The target was a bacterial L-rhamnose mutarotase.

Target sequence: MKRYTLALDLKEDPALISEYEYWHRAENGWPEIKKSIEEAGIANMEIYRTGNRLFMIMETEDHFTFEQKSKMDASNTRVQEWEQLMWKFQQPLPWAQEGEKWIMMNKIFELHP

Starting binder sequence: NLFNFSSKEEARAFLEGMADFLQQLIASPDFRALYEQAAKDERDGNEEAARPARQFIHAVFGALMVVEEELERLQ

A model of the two together, with the target as the first chain:
């Protein structure tokens, strides 16, 4: 089991933030997106918000890779539609490169190594 | 403060009613159709056609955000 932590911002518009959260409520999300996440070997995913800042924790099976997830997503029409919708709300972090959304975070402290 | 309420319970009850209304509006077939049409107009590059619906959608979600934030404050 592997764990990843990622960061992203939302645009600083309360209505857009509200709409983003609406689509992430369990009853409002797209079933195909949940399926694509599970099929990539992601065992759990949680997203937290404070202001316009998001924090994601992913837990994955050992065979998971971001490269494979990216390949699966590229050939999945519903995932591509979802990602296009998400650009409505998302704001790349200042240090993100062109086209990057979620940015991997570095671990800087661990109480029990 | 948009309204003068005599008690925290009156304010909470009003806000809960507003949240229920807005959520039912968002889930309604007419709102969903409006949302989908605006999304189509945006994909087609027709911003003038999309603008009224986009503004209404924005106002609805903005109102929901305000109501939900105030409900959290009153917990």

All structures and binding changes described here were computed predictions, not measurements.

## Design 1: position 61

The first edit changed the binder's phenylalanine 61 to lysine. Phe61, in helix 3, rested against the target's Ala15, Ser18, Glu19 and Tyr22, with a backbone hydrogen bond to Ser18.

Predicted binding after the edit fell sharply, and the binder could not be placed reliably. A flexible, charged chain was probably a poor substitute for a broad nonpolar ring.

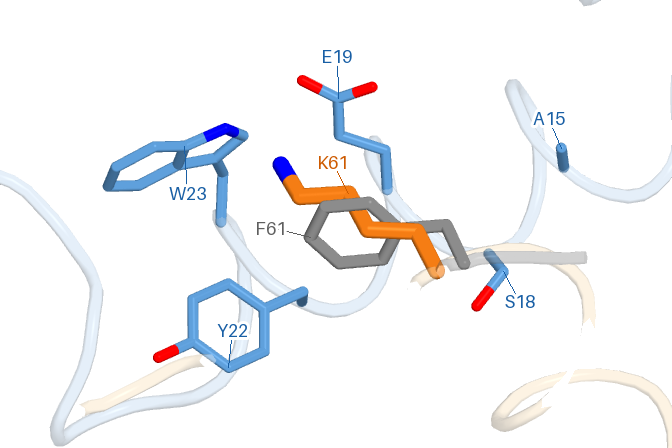
Lysine 61 overlaid on the parent pose near target Ala15, Ser18, Glu19 and Tyr22, with the old side chain gray, the new one orange and target residues blue. These views use one predicted model apiece and draw its polar contacts as dashes; the discussion ignores those that don't recur across predictions.

## Design 2: position 68

Glutamate 68, a helix 3 residue that formed a salt bridge with the target's Arg25, was changed to tyrosine.

The interaction was predicted to be essentially unaffected. Tyr68 lay against Arg25 and hydrogen-bonded to it, perhaps making up for the salt bridge, while the binder's Met65 lost contact with target Pro14. The parent sequence was kept.

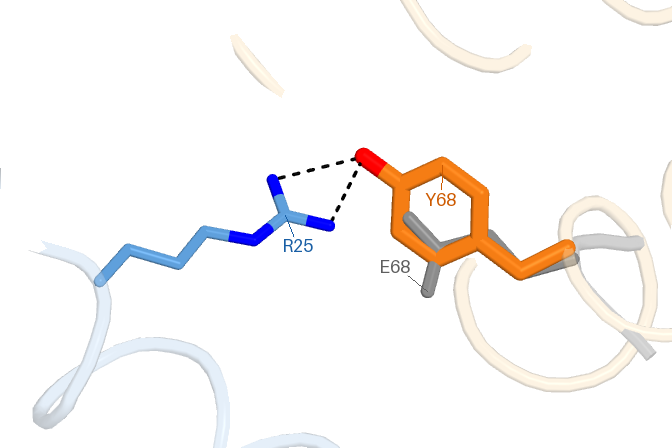
Glutamate 68 to tyrosine, beside target Arg25.

## Design 3: position 61

This design changed phenylalanine 61 to serine, at the site facing target Ala15, Ser18, Glu19 and Tyr22.

Relative to the parent sequence, modelled binding deteriorated severely. No dependable arrangement emerged, probably because serine was too small and polar to cover that surface.

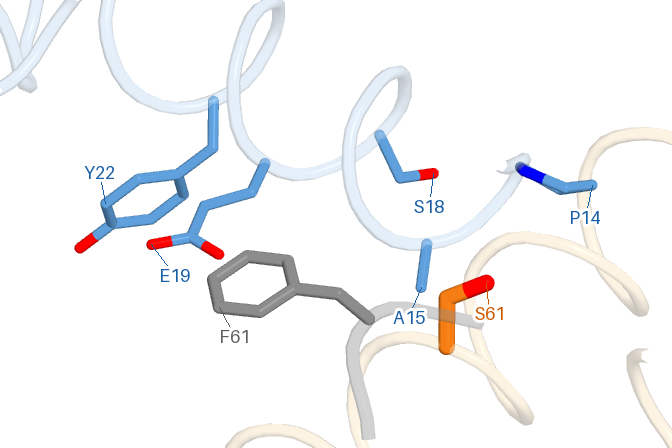
Phenylalanine 61 to serine, near target Pro14, Ala15, Ser18, Glu19 and Tyr22.

## Design 4: positions 35, 61 and 68

The edits were tyrosine 35 to aspartate, phenylalanine 61 to glycine and glutamate 68 to alanine. Tyr35, in helix 2, had touched and hydrogen-bonded to target Glu19 and Trp23. Phe61 had covered the neighboring patch, and Glu68 had paired with Arg25.

The variant showed greatly reduced predicted binding, and its placement was uncertain. Losing the ring at 61 may have been enough, though Asp35 could also have repelled target Glu19.

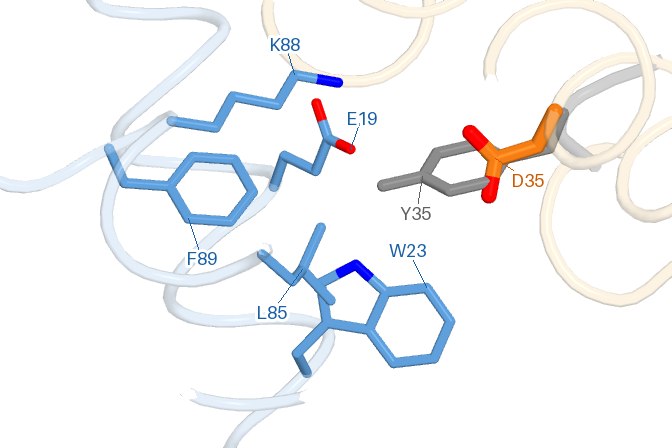
Tyrosine 35 to aspartate, overlaid on the parent pose near target Glu19 and Trp23.

## Design 5: positions 61, 64 and 68

This design changed phenylalanine 61 to tyrosine, leucine 64 to glutamate and glutamate 68 to lysine. Between the contacts made by Phe61 and Glu68, Leu64 had only grazed target Ser18 and Arg25.

Computed binding after these edits was far weaker, with no trustworthy docking. Lys68 may have repelled target Arg25, or the added hydroxyl at 61 may not have fitted, but the effects could not be separated.

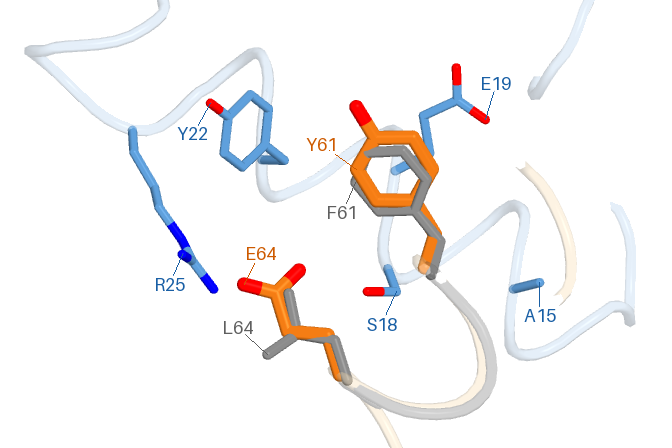
Phenylalanine 61 to tyrosine and leucine 64 to glutamate, overlaid on the parent pose near target Ser18, Tyr22 and Arg25.

## Design 6: position 61

Phenylalanine 61, whose ring lay along the target helix from Ala15 to Tyr22, became aspartate.

The interaction was predicted to be strongly disfavored, and the binder found no convincing position. Aspartate could have repelled target Glu19, but the similar results with lysine and serine pointed to the missing nonpolar ring as the common cause.

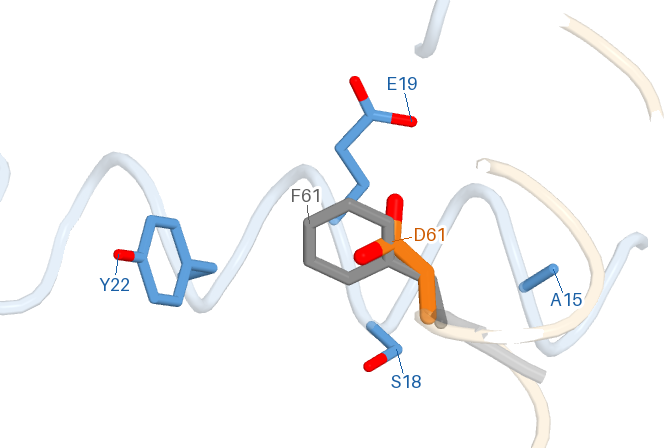
Phenylalanine 61 to aspartate, overlaid on the parent pose near target Ala15, Ser18, Glu19 and Tyr22.

## Design 7: position 65

Methionine 65, in helix 3, was changed to arginine. It had leaned on target Pro14, Ile17 and Ser18.

Compared with the parent sequence, predicted binding held about steady. Arg65 kept those contacts and hydrogen-bonded to the Pro14 backbone. That gain may have been offset by its closeness to the target's positive Arg49 and by the loss of a hydrogen bond between binder Arg32 and target Tyr22. The starting sequence remained the parent.

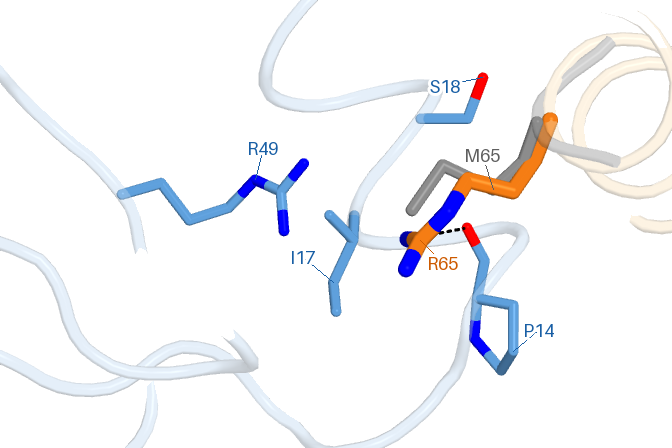
Methionine 65 to arginine, near target Pro14, Ile17, Ser18 and Arg49.

## Design 8: positions 23, 26 and 27

The edits, all in helix 1, were glutamine 23 to tyrosine, isoleucine 26 to leucine and alanine 27 to glutamine. Gln23 had brushed target Arg25, Ile26 had pressed against target Tyr22, and Ala27 had just reached that same ring.

The variant showed improved predicted binding and became the parent sequence. Tyr23 lay against Arg25, Leu26 kept the Tyr22 contact and added a backbone hydrogen bond, and Gln27 skimmed target Tyr22, Glu27 and Asn28. Binder Arg32 lost its hydrogen bond to Tyr22. Helix 1 may have fitted more snugly, but no single edit could be credited.

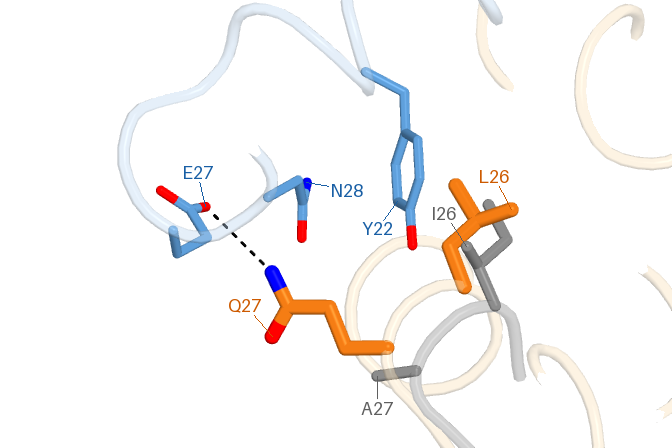
Isoleucine 26 to leucine and alanine 27 to glutamine, near target Tyr22, Glu27 and Asn28.

## Design 9: position 23

The binder's new tyrosine 23, resting on target Arg25, was changed to arginine.

Modelled binding after the edit was about the same. Arg23 made no lasting contact with the target, suggesting that the ring had contributed little. The parent sequence stayed.

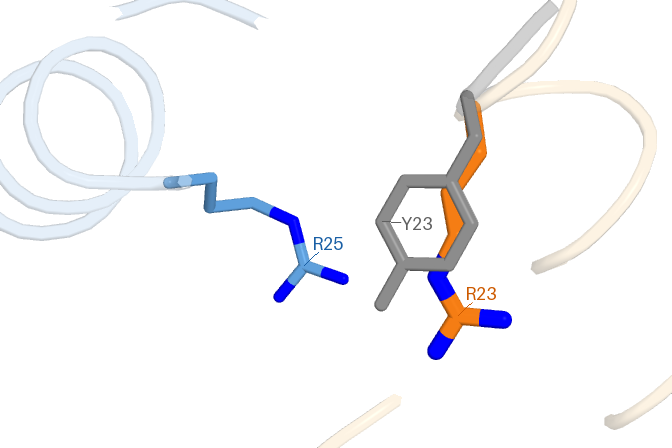
Tyrosine 23 to arginine, near target Arg25.

## Design 10: position 23

Here tyrosine 23 became glutamate, placing an acid where the ring had met target Arg25.

The interaction was expected to be largely unaffected. Glu23 formed a salt bridge with Arg25, but such pairs often gain little when exposed to water, which may have applied here. The edit was not carried forward.

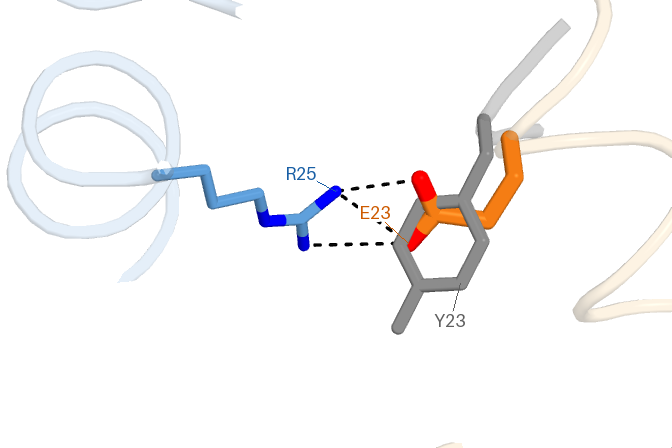
Tyrosine 23 to glutamate, beside target Arg25.

## Design 11: positions 44, 62 and 68

The edits were aspartate 44 to glutamate, glycine 62 to alanine and glutamate 68 to phenylalanine. Asp44, in helix 2, had no stable target contact, and Gly62 grazed target Ala15. In this parent, Glu68 sat near the target's similarly charged Glu21.

Relative to the parent sequence, predicted binding deteriorated. Neither Glu44 nor Phe68 engaged the target steadily, and Ala62 still only brushed Ala15. These contacts did not explain the decline.

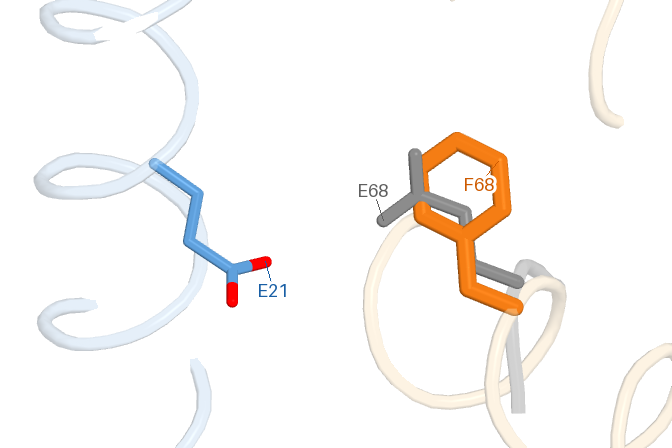
Glutamate 68 to phenylalanine, near target Glu21.

## Design 12: position 23

Tyrosine 23, the binder's ring against target Arg25, was changed to leucine.

The variant showed essentially unchanged computed binding, and the parent sequence was retained. Leu23 also rested on Arg25. With aromatic, aliphatic, positive and negative side chains faring alike, this position seemed to matter little.

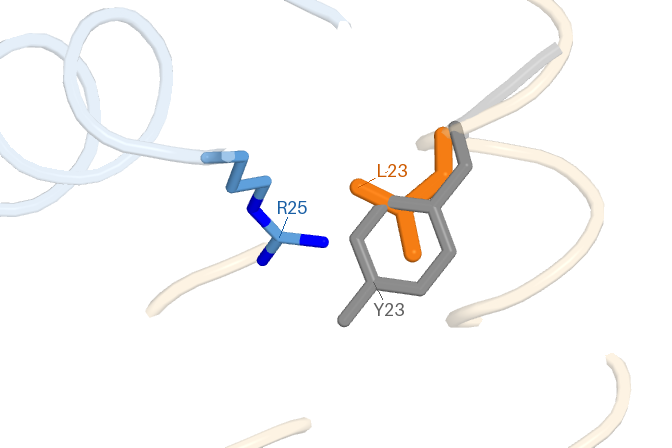
Tyrosine 23 to leucine, beside target Arg25.

## Design 13: position 65

Methionine 65, which in this parent touched target Pro14 and Ile17, became isoleucine.

Predicted binding after the edit was reduced. Ile65 touched Pro14 and Ser18, while binder Tyr23 left target Arg25 and Phe61 lost its backbone hydrogen bond to Ser18. Unlike methionine or arginine, isoleucine branches close to the backbone, and that stiff bulk may have nudged the binder out of place.

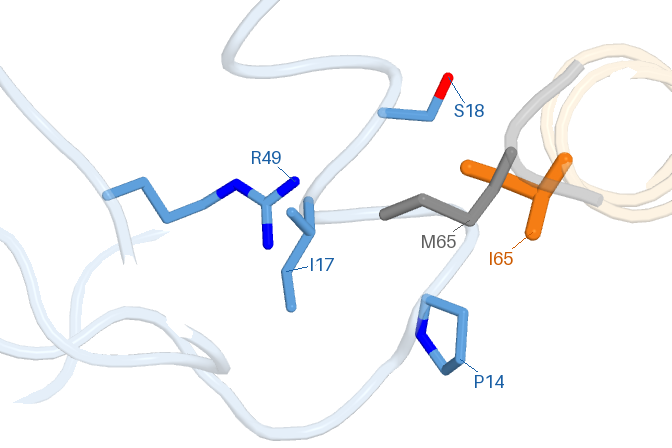
Methionine 65 to isoleucine, near target Pro14, Ile17, Ser18 and Arg49.

## Design 14: position 58

Histidine 58, in helix 3, was changed to glutamate. It had hydrogen-bonded to the target's loop residue Asp13 and nestled against Asp13 and Ala15.

The interaction was predicted to be heavily disfavored, leaving the binder without a well-defined position. The likely reason was that a hydrogen-bond donor facing Asp13 had given way to a repelling negative charge.

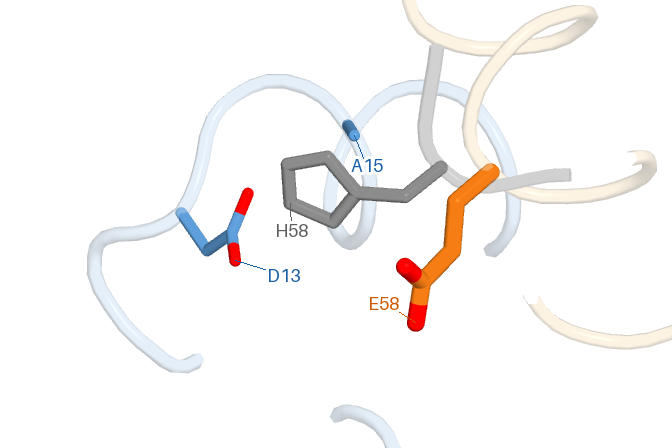
Histidine 58 to glutamate, near target Asp13 and Ala15.

## Design 15: position 32

Arginine 32, in helix 2, became phenylalanine. In this parent it made only glancing contact with target Tyr22.

Against the parent sequence, modelled binding deteriorated sharply, and no reliable complex emerged. So light a contact did not explain the size of the drop, though a rigid ring may have crowded a space that flexible arginine could accommodate.

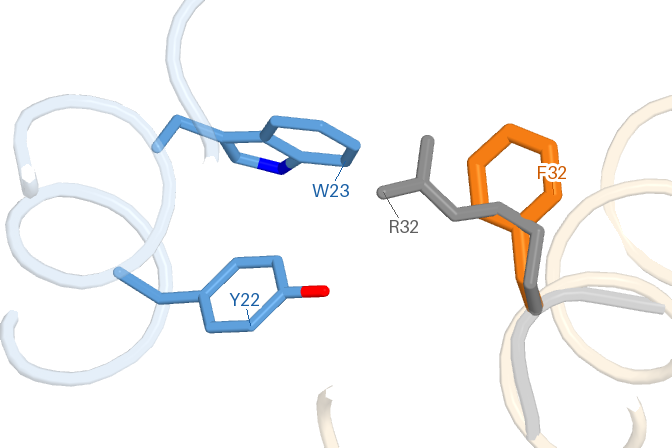
Arginine 32 to phenylalanine, overlaid on the parent pose near target Tyr22 and Trp23.

## Design 16: position 35

Tyrosine 35 was changed to methionine. The tyrosine had lain against target Glu19 and Trp23 and hydrogen-bonded to both.

The variant showed greatly improved predicted binding and became the parent sequence. The binder shifted, with Met35 settling against target Glu19, Tyr22 and Trp23. Binder Arg32 now touched target Asn28 and hydrogen-bonded to its backbone, and binder Glu36 reached Trp23. In exchange, Tyr23 and Leu26 lost their close target contacts, and Phe61 lost its backbone hydrogen bond. A slimmer, flexible side chain probably let helix 2 fit the target's aromatic rings better, outweighing the lost hydrogen bonds.

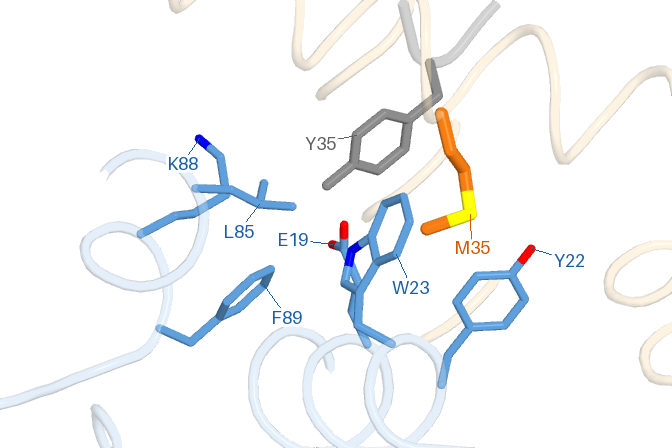
Tyrosine 35 to methionine, near target Glu19, Tyr22 and Trp23.

## Design 17: position 65

Methionine 65, now touching target Pro14 and Ser18, was changed to alanine.

Computed binding after the edit improved, making this the parent sequence. Ala65 kept only the Pro14 contact, and binder Arg32 regained its hydrogen bond to target Tyr22. Alanine suits helices, and its small size may have eased the binder into the shifted pose.

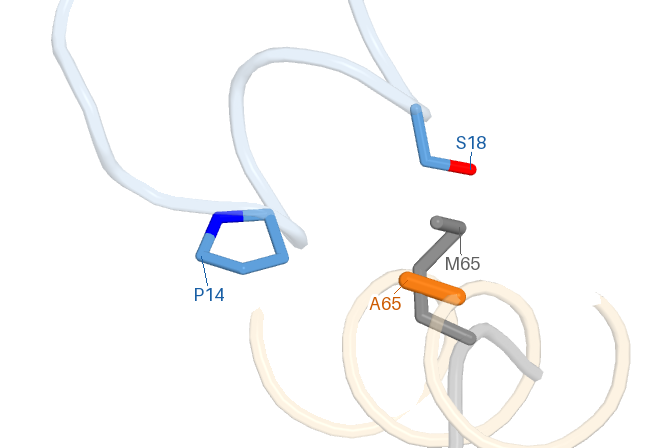
Methionine 65 to alanine, near target Pro14 and Ser18.

## Design 18: positions 26, 43 and 68

The edits were leucine 26 to isoleucine, arginine 43 to glutamate and glutamate 68 to arginine. Leu26 had grazed target Tyr22, and Glu68 had no regular partner. Arg43, in helix 2, had rested on target Glu81 and Gln84, forming a salt bridge with Glu81 despite the nearby Arg78.

The interaction was predicted to be strongly disfavored. Ile26 met Tyr22 and made a backbone hydrogen bond to it, but neither Glu43 nor Arg68 held a target contact. Binder Arg32 lost its hydrogen bond to Tyr22 and its packing against Asn28, and Glu36 left Trp23. Reversing the charge facing Glu81 was a plausible cause, although it was never tested alone.

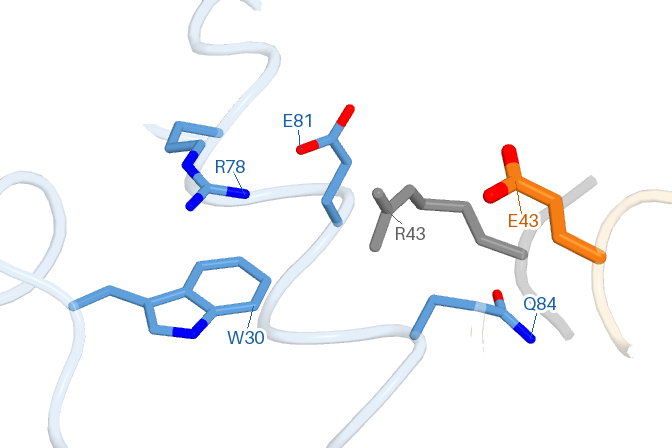
Arginine 43 to glutamate, near target Arg78, Glu81 and Gln84.

## What the predictions favored

Design 17 was the best overall, with a confidently modelled interface and far better predicted binding than the start. It carried Tyr23, Leu26, Gln27, Met35 and Ala65.

Final binder sequence: NLFNFSSKEEARAFLEGMADFLYQLLQSPDFRALMEQAAKDERDGNEEAARPARQFIHAVFGALAVVEEELERLQ

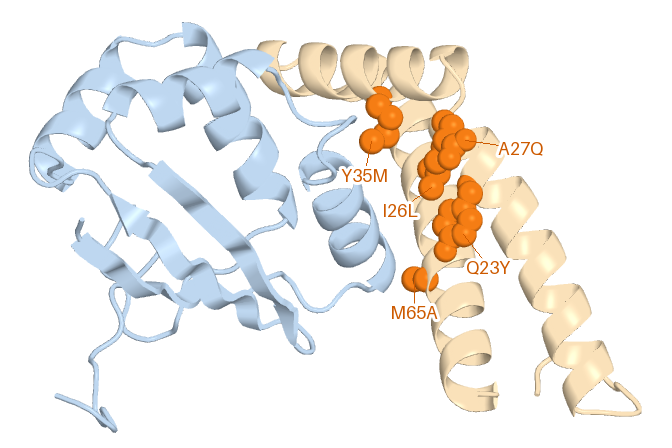
The final complex, with the target pale blue, the binder pale orange and side chains that differ from the start as orange spheres.

The predictions favored nonpolar contact along the target helix running from Pro14 to Trp23. That meant phenylalanine at binder position 61, flexible methionine at 35 against Glu19, Tyr22 and Trp23, and small alanine at 65 beside Pro14.

Around this core, they favored keeping His58 to bond with target Asp13 and Arg32 to reach target Tyr22, Trp23 and Asn28. Helix 2 also paired Arg43 with target Glu81, Glu42 with target Lys88, and Glu36 with target Trp23 and Trp30, though none of these was tested individually. Binder position 23 was permissive, and 68 made no steady contact in the final pose.

The predictions argued against charged or small polar residues at 61, an acid at 58, phenylalanine at 32, branched isoleucine at 65 and, less certainly, a negative charge at 43.